Nanobody design against a DUF4296 domain-containing protein from Bacteroidales bacterium

The surface this nanobody covers on the DUF4296 domain-containing protein is mostly helical, with aliphatic and aromatic side chains lying among polar and acidic ones. All structures and outcomes here come from computational predictions of the interface, and none has been tested by experiment.

Target sequence: MKNVLLIIVLFSFLSCSKKETTNKDIIPKENLSEIIADIQKAQALVNLKKDSNMTVRNLRLTDYNKEILKKHNVSEDKYNKSIDFYSSNQKEFSILLEMVSKKLK

Starting nanobody sequence: QVQLVESGGGLVQAGGSLRLSCAASRSGPIPIQMGWYRQAPGKQRELVADIFHTGVSNYADSVKGRFTIARDNAKNTAYLQMNSLKPEDTAVYYCNAFTFRIGENDLWGQGTQVTVSS

Here is the predicted structure of the unmutated complex.
């Protein structure tokens, strides 16, 4: 009796705490794909103005990225940590990039 | 402060081969695209070949059939196999990579000299 109750409590704890919890330092994949899509669109806008000097183009991209992060209410550090997290796993990275591709159509 | 480091350049006779490598100086995100550009003296930098993380590749017309780009995503390394080299291929070859990491979106190496003598 007591041993069965102990096993059930352990399984419930492990199941409840691990599957649904998102790491607070990591942006969920869907949200991250939205941010990446916005950054890719900003890069495309900067590239269309290629007759501008490179310093002006770099400043414009920096401004766009800053506005995009503000729109999504995320810090650059959290964004970059999230990129590092997903891109360290080739399967997860491929899934993320496919989500981004769908948002760019 | 991720850096791209090129290697494998040098002097070779026309008709010869070289293999360029480009690796990140430390671990970092998998680049979505890696590529090779070249610049001869007095000319603009031009795309030679690029490759996506999926393995899909593109080539400049001037190198198709002679050059092959490949990548090893586990090592974040790109390779450019250059066969049937011509004096016209003489240039500084630059590795380039794109990542989604802000501050390191567009990475460039220092370049490696390729000289093809007649």
């Amino acid at each position: 009796m007591k041993n069965v109750l102990l096993i059930i409590v352990l399984f419930s704890f492990l199941s409840c705490s691990k599957k649904e919890t998102t790491n607070k330092d990591i942006i969920p994949k869907e949200n991250l794909s939205e941010i990446i899509a916005d950054i890719q669109k900003a890069q495309a806008l900067v590239n269309l103005k290629k007759d501008s000097n490179m310093t002006v183009r770099n400043l414009r991209l920096t401004d766009y990225n800053k506005e995009i992060l503000k729109k999504h209410n995320v810090s650059e550090d959290k964004y970059n940590k999230s990129i590092d997290f997903y891109s360290s796993n080739q399967k997860e990275f491929s899934i993320l990039l496919e989500m981004v591709s769908k948002k760019l159509k | 402060q991720v850096q791209l480091v090129e290697s494998g350049g040098g002097l070779v006779q026309a008709g010869g081969s070289l293999r360029l490598s480009c690796a990140a100086s430390r671990s970092g995100p998998i680049p979505i695209q890696m590529g090779w550009y070249r610049q001869a003296p007095g000319k603009q930098r031009e795309l030679v070949a690029d490759i996506f993380h999926t393995g899909v590749s593109n080539y400049a017309d001037s190198v198709k059939g002679r050059f092959t780009i490949a990548r090893d995503n586990a090592k974040n390394t790109a390779y450019l196999q250059m066969n049937s080299l011509k004096p016209e291929d003489t240039a500084v070859y630059y590795c380039n990579a794109f990542t989604f990491r802000i501050g390191e979106n567009d990475l460039w190496g220092q370049g490696t000299q390729v000289t093809v003598s007649s």

Residues are numbered sequentially along each chain, without an antibody numbering scheme. At the start, binder Ile32 in CDR1 and His53 in CDR2 meet target Leu97, while Phe100, Arg101 and Ile102 in CDR3 lie along the helix carrying target Tyr79, Asn80, Ile83 and Asp84. Each step makes one or more substitutions in the baseline, the best design so far, and is compared with it.

F100N, in CDR3, scores level with the baseline, which stays unchanged. The binder's phenylalanine rests against target Ile36, Gln40, Ile83 and Leu97, and its backbone hydrogen-bonds to target Tyr79. Asparagine keeps the backbone bond and the Ile83 contact, and forms a hydrogen bond with Gln40. That polar interaction may offset the lost hydrophobic surface, which suggests the ring is not essential.

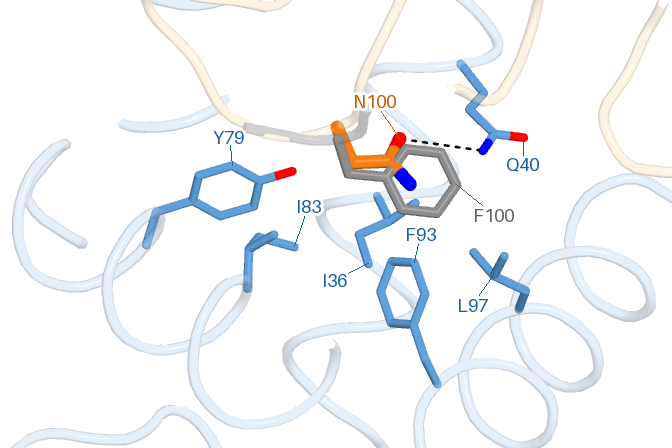
F100N with target Ile36, Gln40, Tyr79 and Ile83, showing the old side chain in gray, the new one in orange and target residues in blue. In every panel, a dashed line is a polar contact in that particular model; a bond that most other predictions lack is treated as absent in the text.

P29I, in CDR1, scores above the baseline and is carried forward. Proline only grazes target Ile83, Asp84 and Ser87, whereas isoleucine settles against Asp84. The pose shifts, binder Ile30 gains a backbone-to-backbone hydrogen bond with target Ser87, and binder His53 gains a backbone bond to target Gln90 and contact with target Phe93. Removing proline's constraint on the backbone may let the loop fit more closely.

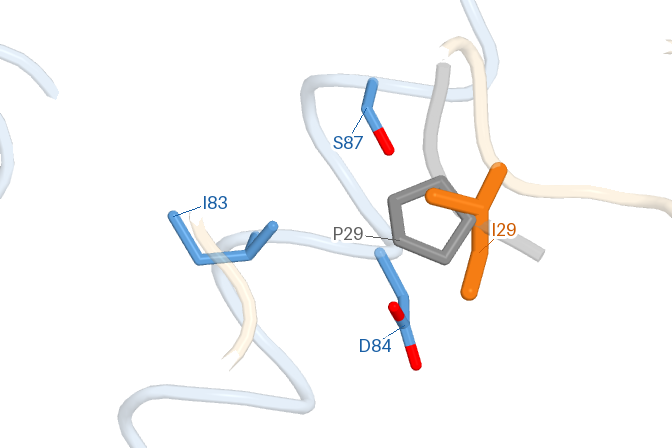
P29I beside target Ile83, Asp84 and Ser87.

With I32P, also in CDR1, the design scores below the baseline and is set aside. Proline still touches target Phe93 and adds target Leu97, but the pose moves. Binder Ile29 leaves target Asp84, and the backbone bonds to target Ser87 and Gln90 disappear. A new salt bridge from binder Asp106 to target Arg57 apparently does not make up for them.

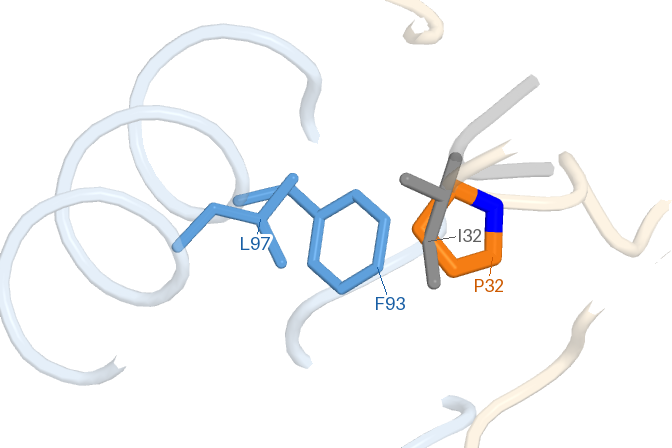
I32P with target Phe93 and Leu97.

The CDR3 combination F100M/R101V/N105S scores far below the baseline and is dropped. No reliable pose is predicted, so the new contacts cannot be described. The substitutions remove both the binder's Phe100 ring and the salt bridge from its Arg101 to target Asp84, while binder Asn105 only brushes target Gln43 to begin with. The loss cannot be assigned to any one of them.

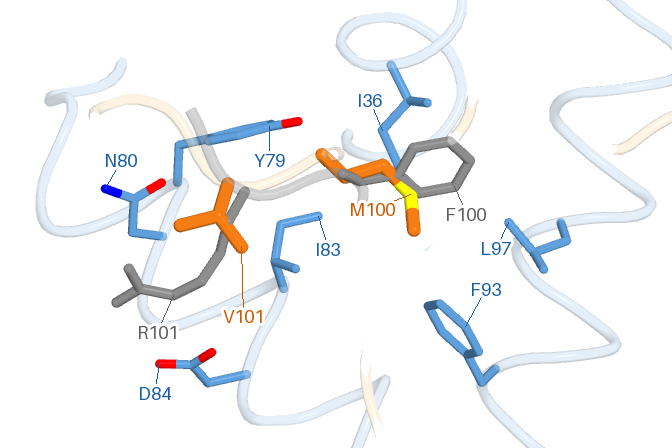
F100M and R101V with target Ile36, Tyr79, Ile83 and Asp84.

H53V, in CDR2, scores about the same as the baseline and is not adopted. Histidine lies against target Phe93, Ser94 and Leu97, with a backbone bond to target Gln90. The smaller valine touches only Leu97, and the nanobody takes a different pose. The contacts do not explain why this costs so little.

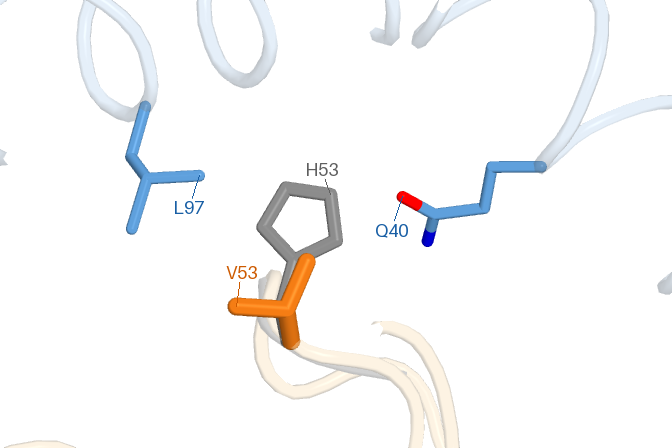
H53V with target Gln40 and Leu97, the old binder laid onto the new pose.

Shortening two isoleucines with I30S/I102V gives a design that scores below the baseline, and neither substitution is kept. In CDR1, Ser30 still touches target Ser87 and Phe93 but loses target Gln90 and the backbone bond to Ser87. In CDR3, Val102 keeps target Glu76, Tyr79 and the backbone bond to Asn80, but no longer reaches target Ile39, Asn65 or Leu69. The pose shifts and other contacts fall away. Reduced hydrophobic packing is a plausible cause, though the two effects cannot be separated.

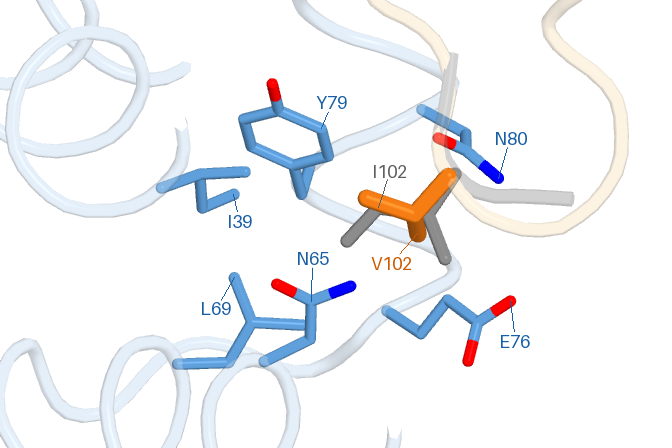
I102V with target Ile39, Asn65, Leu69, Glu76, Tyr79 and Asn80.

I30T scores on a par with the baseline, so isoleucine stays. Threonine, also branched near the backbone, keeps contact with target Ser87 and Phe93 and hydrogen-bonds to the Ser87 backbone. Binder Gly28 gains a backbone bond to the same serine, while binder His53 loses its bond to target Gln90. These exchanges seem to cancel out.

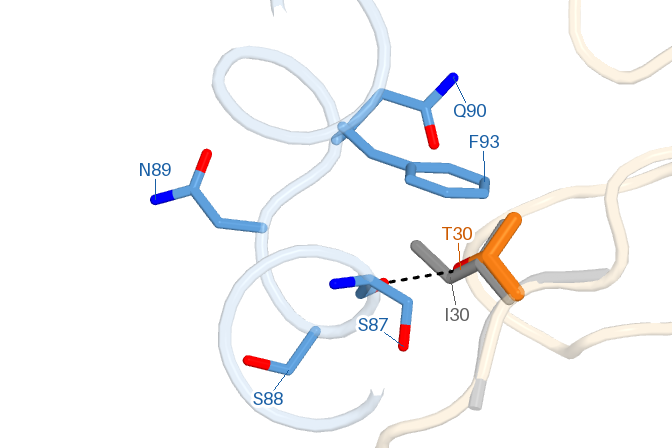
I30T near target Ser87, Gln90 and Phe93.

The pair I30L/F100D scores far below the baseline and is discarded. The prediction yields no dependable placement of the nanobody. Aspartate would bring a negative charge among target Ile36, Ile83 and Leu97, not far from acidic Asp84, which is probably less welcome than the neutral asparagine tried earlier. Leucine also changes the branching of the binder residue beside target Ser87, so either substitution could contribute.

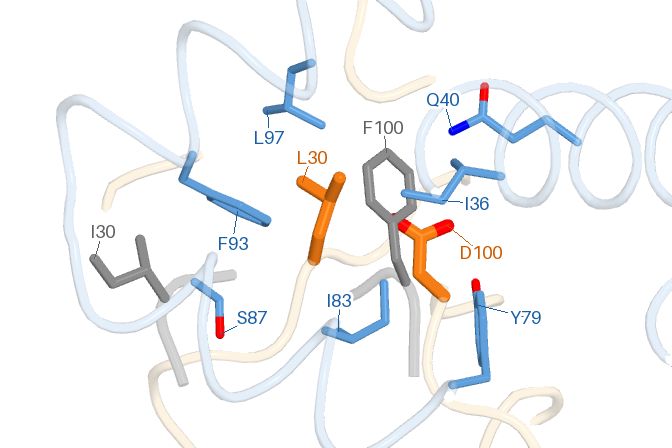
F100D and I30L with target Ile36, Ile83, Ser87, Phe93 and Leu97.

T54L/F100L/N105P scores above the baseline, and all three substitutions are carried forward. Binder Leu100 gives up target Gln40 and Leu97 but keeps target Ile36, Ile83 and the backbone bond to Tyr79, and now reaches target Phe93. In CDR2, position 54 trades a glancing contact with target Gln90 for equally light ones with target Leu97 and Ser101. Binder Pro105 makes no consistent contact, though it may stiffen CDR3. Leucine plausibly suits the hydrophobic groups around position 100, but the pose shifts, a few other contacts are lost, and no single substitution can take the credit.

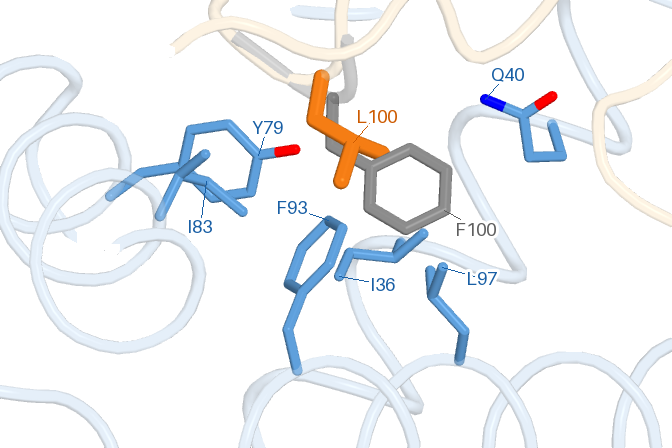
F100L among target Ile36, Tyr79, Ile83, Phe93 and Leu97.

Next, H53F/G103N scores above the baseline and replaces it. Binder His53 by now touches only target Leu97, whereas phenylalanine spreads over target Gln90, Phe93, Ser94 and Leu97, a patch with nonpolar surface for a ring to cover. In CDR3, Gly103 hardly meets target Glu76, while asparagine lies against it and forms a hydrogen bond. Both substitutions add contacts, and their shares of the gain are unknown.

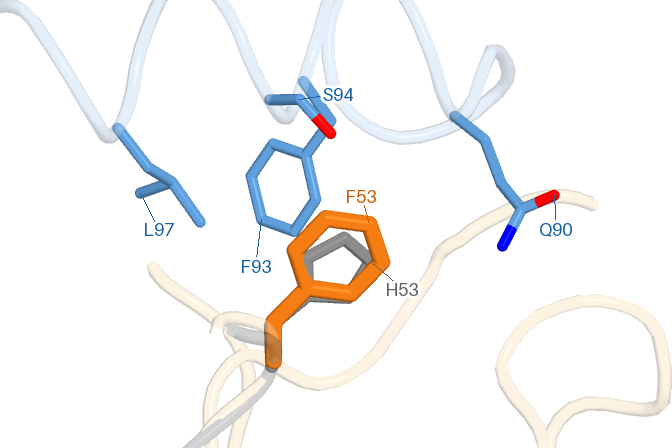
H53F with target Gln90, Phe93, Ser94 and Leu97, the old binder laid onto the new pose.

N103Q scores below the baseline, and asparagine is retained. Glutamine still hydrogen-bonds to target Glu76 but no longer nestles against it. The amide is the same, so the extra methylene probably spoils the close fit and adds flexibility.

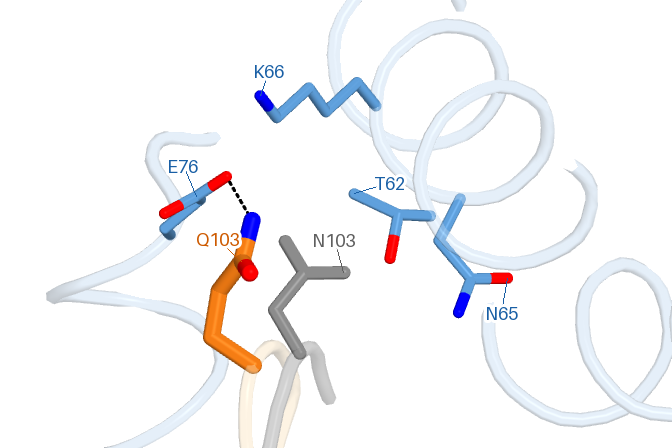
N103Q with target Thr62, Asn65, Lys66 and Glu76.

L54V/I102P scores far below the baseline and goes no further. Binder Leu54 now rests on target Leu97, which valine scarcely reaches. Binder Pro102 keeps target Asn65 and Tyr79 but loses target Ile39, Leu69 and Glu76, and its backbone bond switches from target Asn80 to Asn65. Proline has no backbone NH and cannot reach as far as isoleucine, which may explain the rearrangement, although the valine could also matter. In the shifted pose, binder Ile29 and Ile30 lose their contacts with target Asp84 and Ser87, and new contacts with target Gln43 and Arg57 do not compensate.

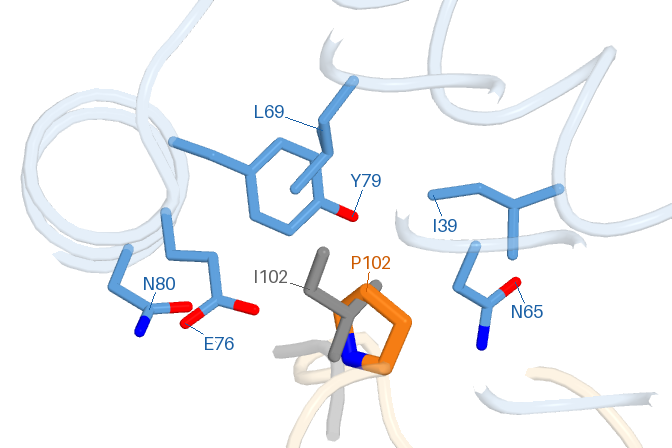
I102P with target Ile39, Asn65, Leu69, Tyr79 and Asn80.

Moving the positive charge along CDR3 with L100R/R101N leaves the design scoring even with the baseline, which stands. Binder Asn101 touches only target Asn80, but binder Arg100 takes over the salt bridge to target Asp84, hydrogen-bonds to target Ser87 and lies against target Ile83 and Phe93. The pose shifts, so CDR1 loses Asp84 and Ser87 while the binder's framework Tyr37 gains target Asn47, Met54 and Arg57. It seems that Asp84 can be paired from either position.

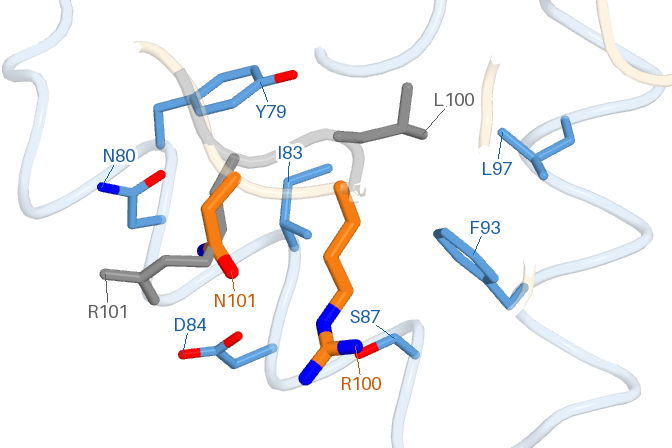
L100R and R101N with target Asn80, Ile83, Asp84, Ser87 and Phe93.

G28N, in CDR1, scores above the baseline and is adopted. Glycine only skims target Ser87 and Ser88, while asparagine makes real contact with Ser88. A small polar side chain suits this serine-lined edge, and the gain probably comes from the added contact or a less flexible loop.

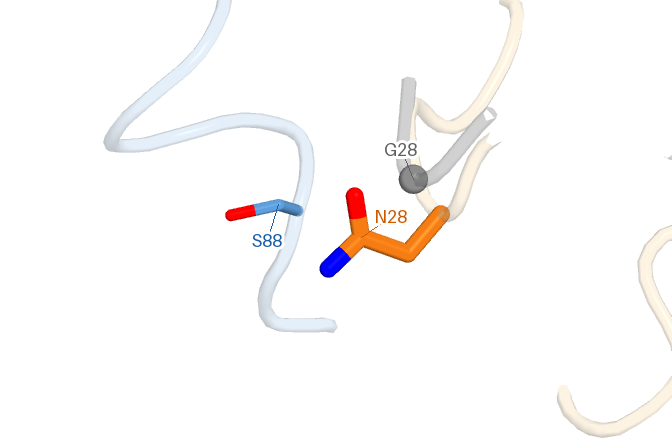
G28N beside target Ser88.

The design with I32T/F53Y/L54Y scores below the baseline and is not kept. Binder Thr32 leaves target Phe93 and Leu97 and only just reaches target Gln40. Binder Tyr53 keeps only Leu97 from the patch that phenylalanine covers, and binder Tyr54 moves to target Ser101. The pose shifts, exchanging the CDR1 contacts with target Asp84 and Ser87 for others at target Asn47, Met54 and Leu61. Three new hydroxyls may be too polar for the surface around Phe93 and Leu97.

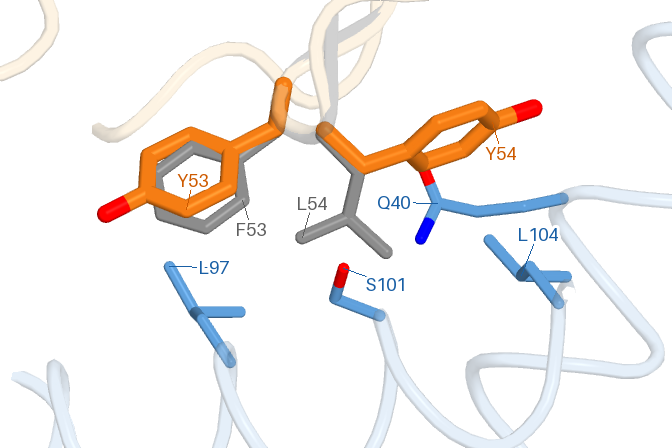
F53Y and L54Y with target Gln40, Leu97 and Ser101, the old binder laid onto the new pose.

On its own, I32T scores far below the baseline, so isoleucine remains. Threonine touches the same target residues, Phe93 and Leu97, and the contacts therefore explain neither the drop nor why the triple substitution loses less. A smaller, more polar side chain probably covers this pair poorly. Together with the proline result, this suggests that binder position 32 needs isoleucine's nonpolar reach.

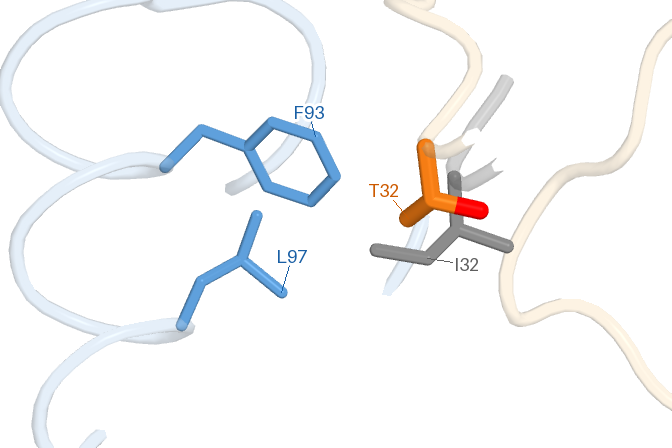
I32T with target Phe93 and Leu97.

R101L, in CDR3, scores below the baseline and is rejected. Leucine keeps target Asn80 and Ile83 but loses target Asp84 and its salt bridge, and binder Ile32 loses target Phe93. Unlike in L100R/R101N, no neighboring arginine takes over the charge pair, which likely accounts for the decline.

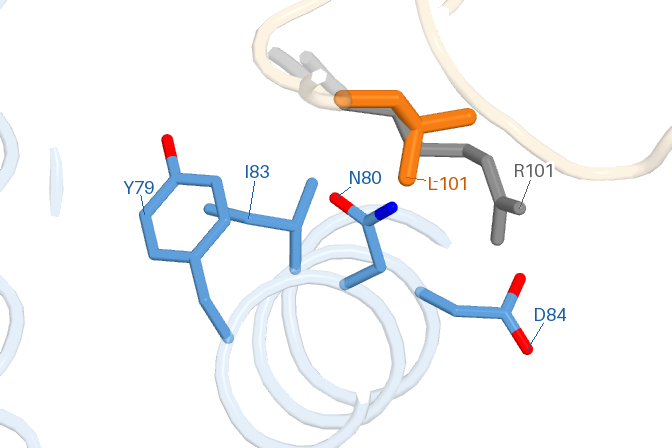
R101L with target Tyr79, Asn80, Ile83 and Asp84.

The best design overall is the baseline reached with G28N, carrying G28N/P29I/H53F/T54L/F100L/G103N/N105P. It scores far above the starting nanobody, and its interface is predicted with confidence.

Final nanobody sequence: QVQLVESGGGLVQAGGSLRLSCAASRSNIIPIQMGWYRQAPGKQRELVADIFFLGVSNYADSVKGRFTIARDNAKNTAYLQMNSLKPEDTAVYYCNAFTLRINEPDLWGQGTQVTVSS

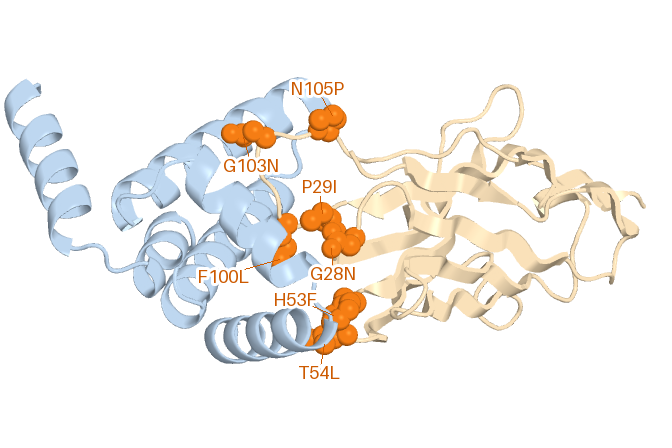
The whole final complex, with the target in pale blue, the binder in pale orange and side chains that differ from the start as orange spheres.

For this target, the predictions favor nonpolar cover over its Phe93 and Leu97, supplied by binder Ile32, Phe53 and Leu54, with Ile32 the most clearly sensitive. In CDR1 they favor asparagine at 28 beside target Ser88, isoleucine at 29 against target Asp84, and isoleucine or threonine at 30 with a hydrogen bond to the target's Ser87 backbone.

In CDR3 they favor an arginine paired with target Asp84, a full-length isoleucine at 102 reaching target Leu69 and Tyr79, and a short amide at 103 against target Glu76. The backbone bonds from binder positions 100 and 102 to target Tyr79 and Asn80 persist in every baseline. Position 100 is more permissive, with leucine in the best design and neutral or positive polar residues tolerated in some settings.

The predictions argue against threonine or proline at binder position 32, a longer amide at 103, and leaving target Asp84 without a charged partner. Aspartate at 100, valine or proline at 102, and tyrosines at 53 and 54 also look unfavorable, though that evidence comes only from combined substitutions.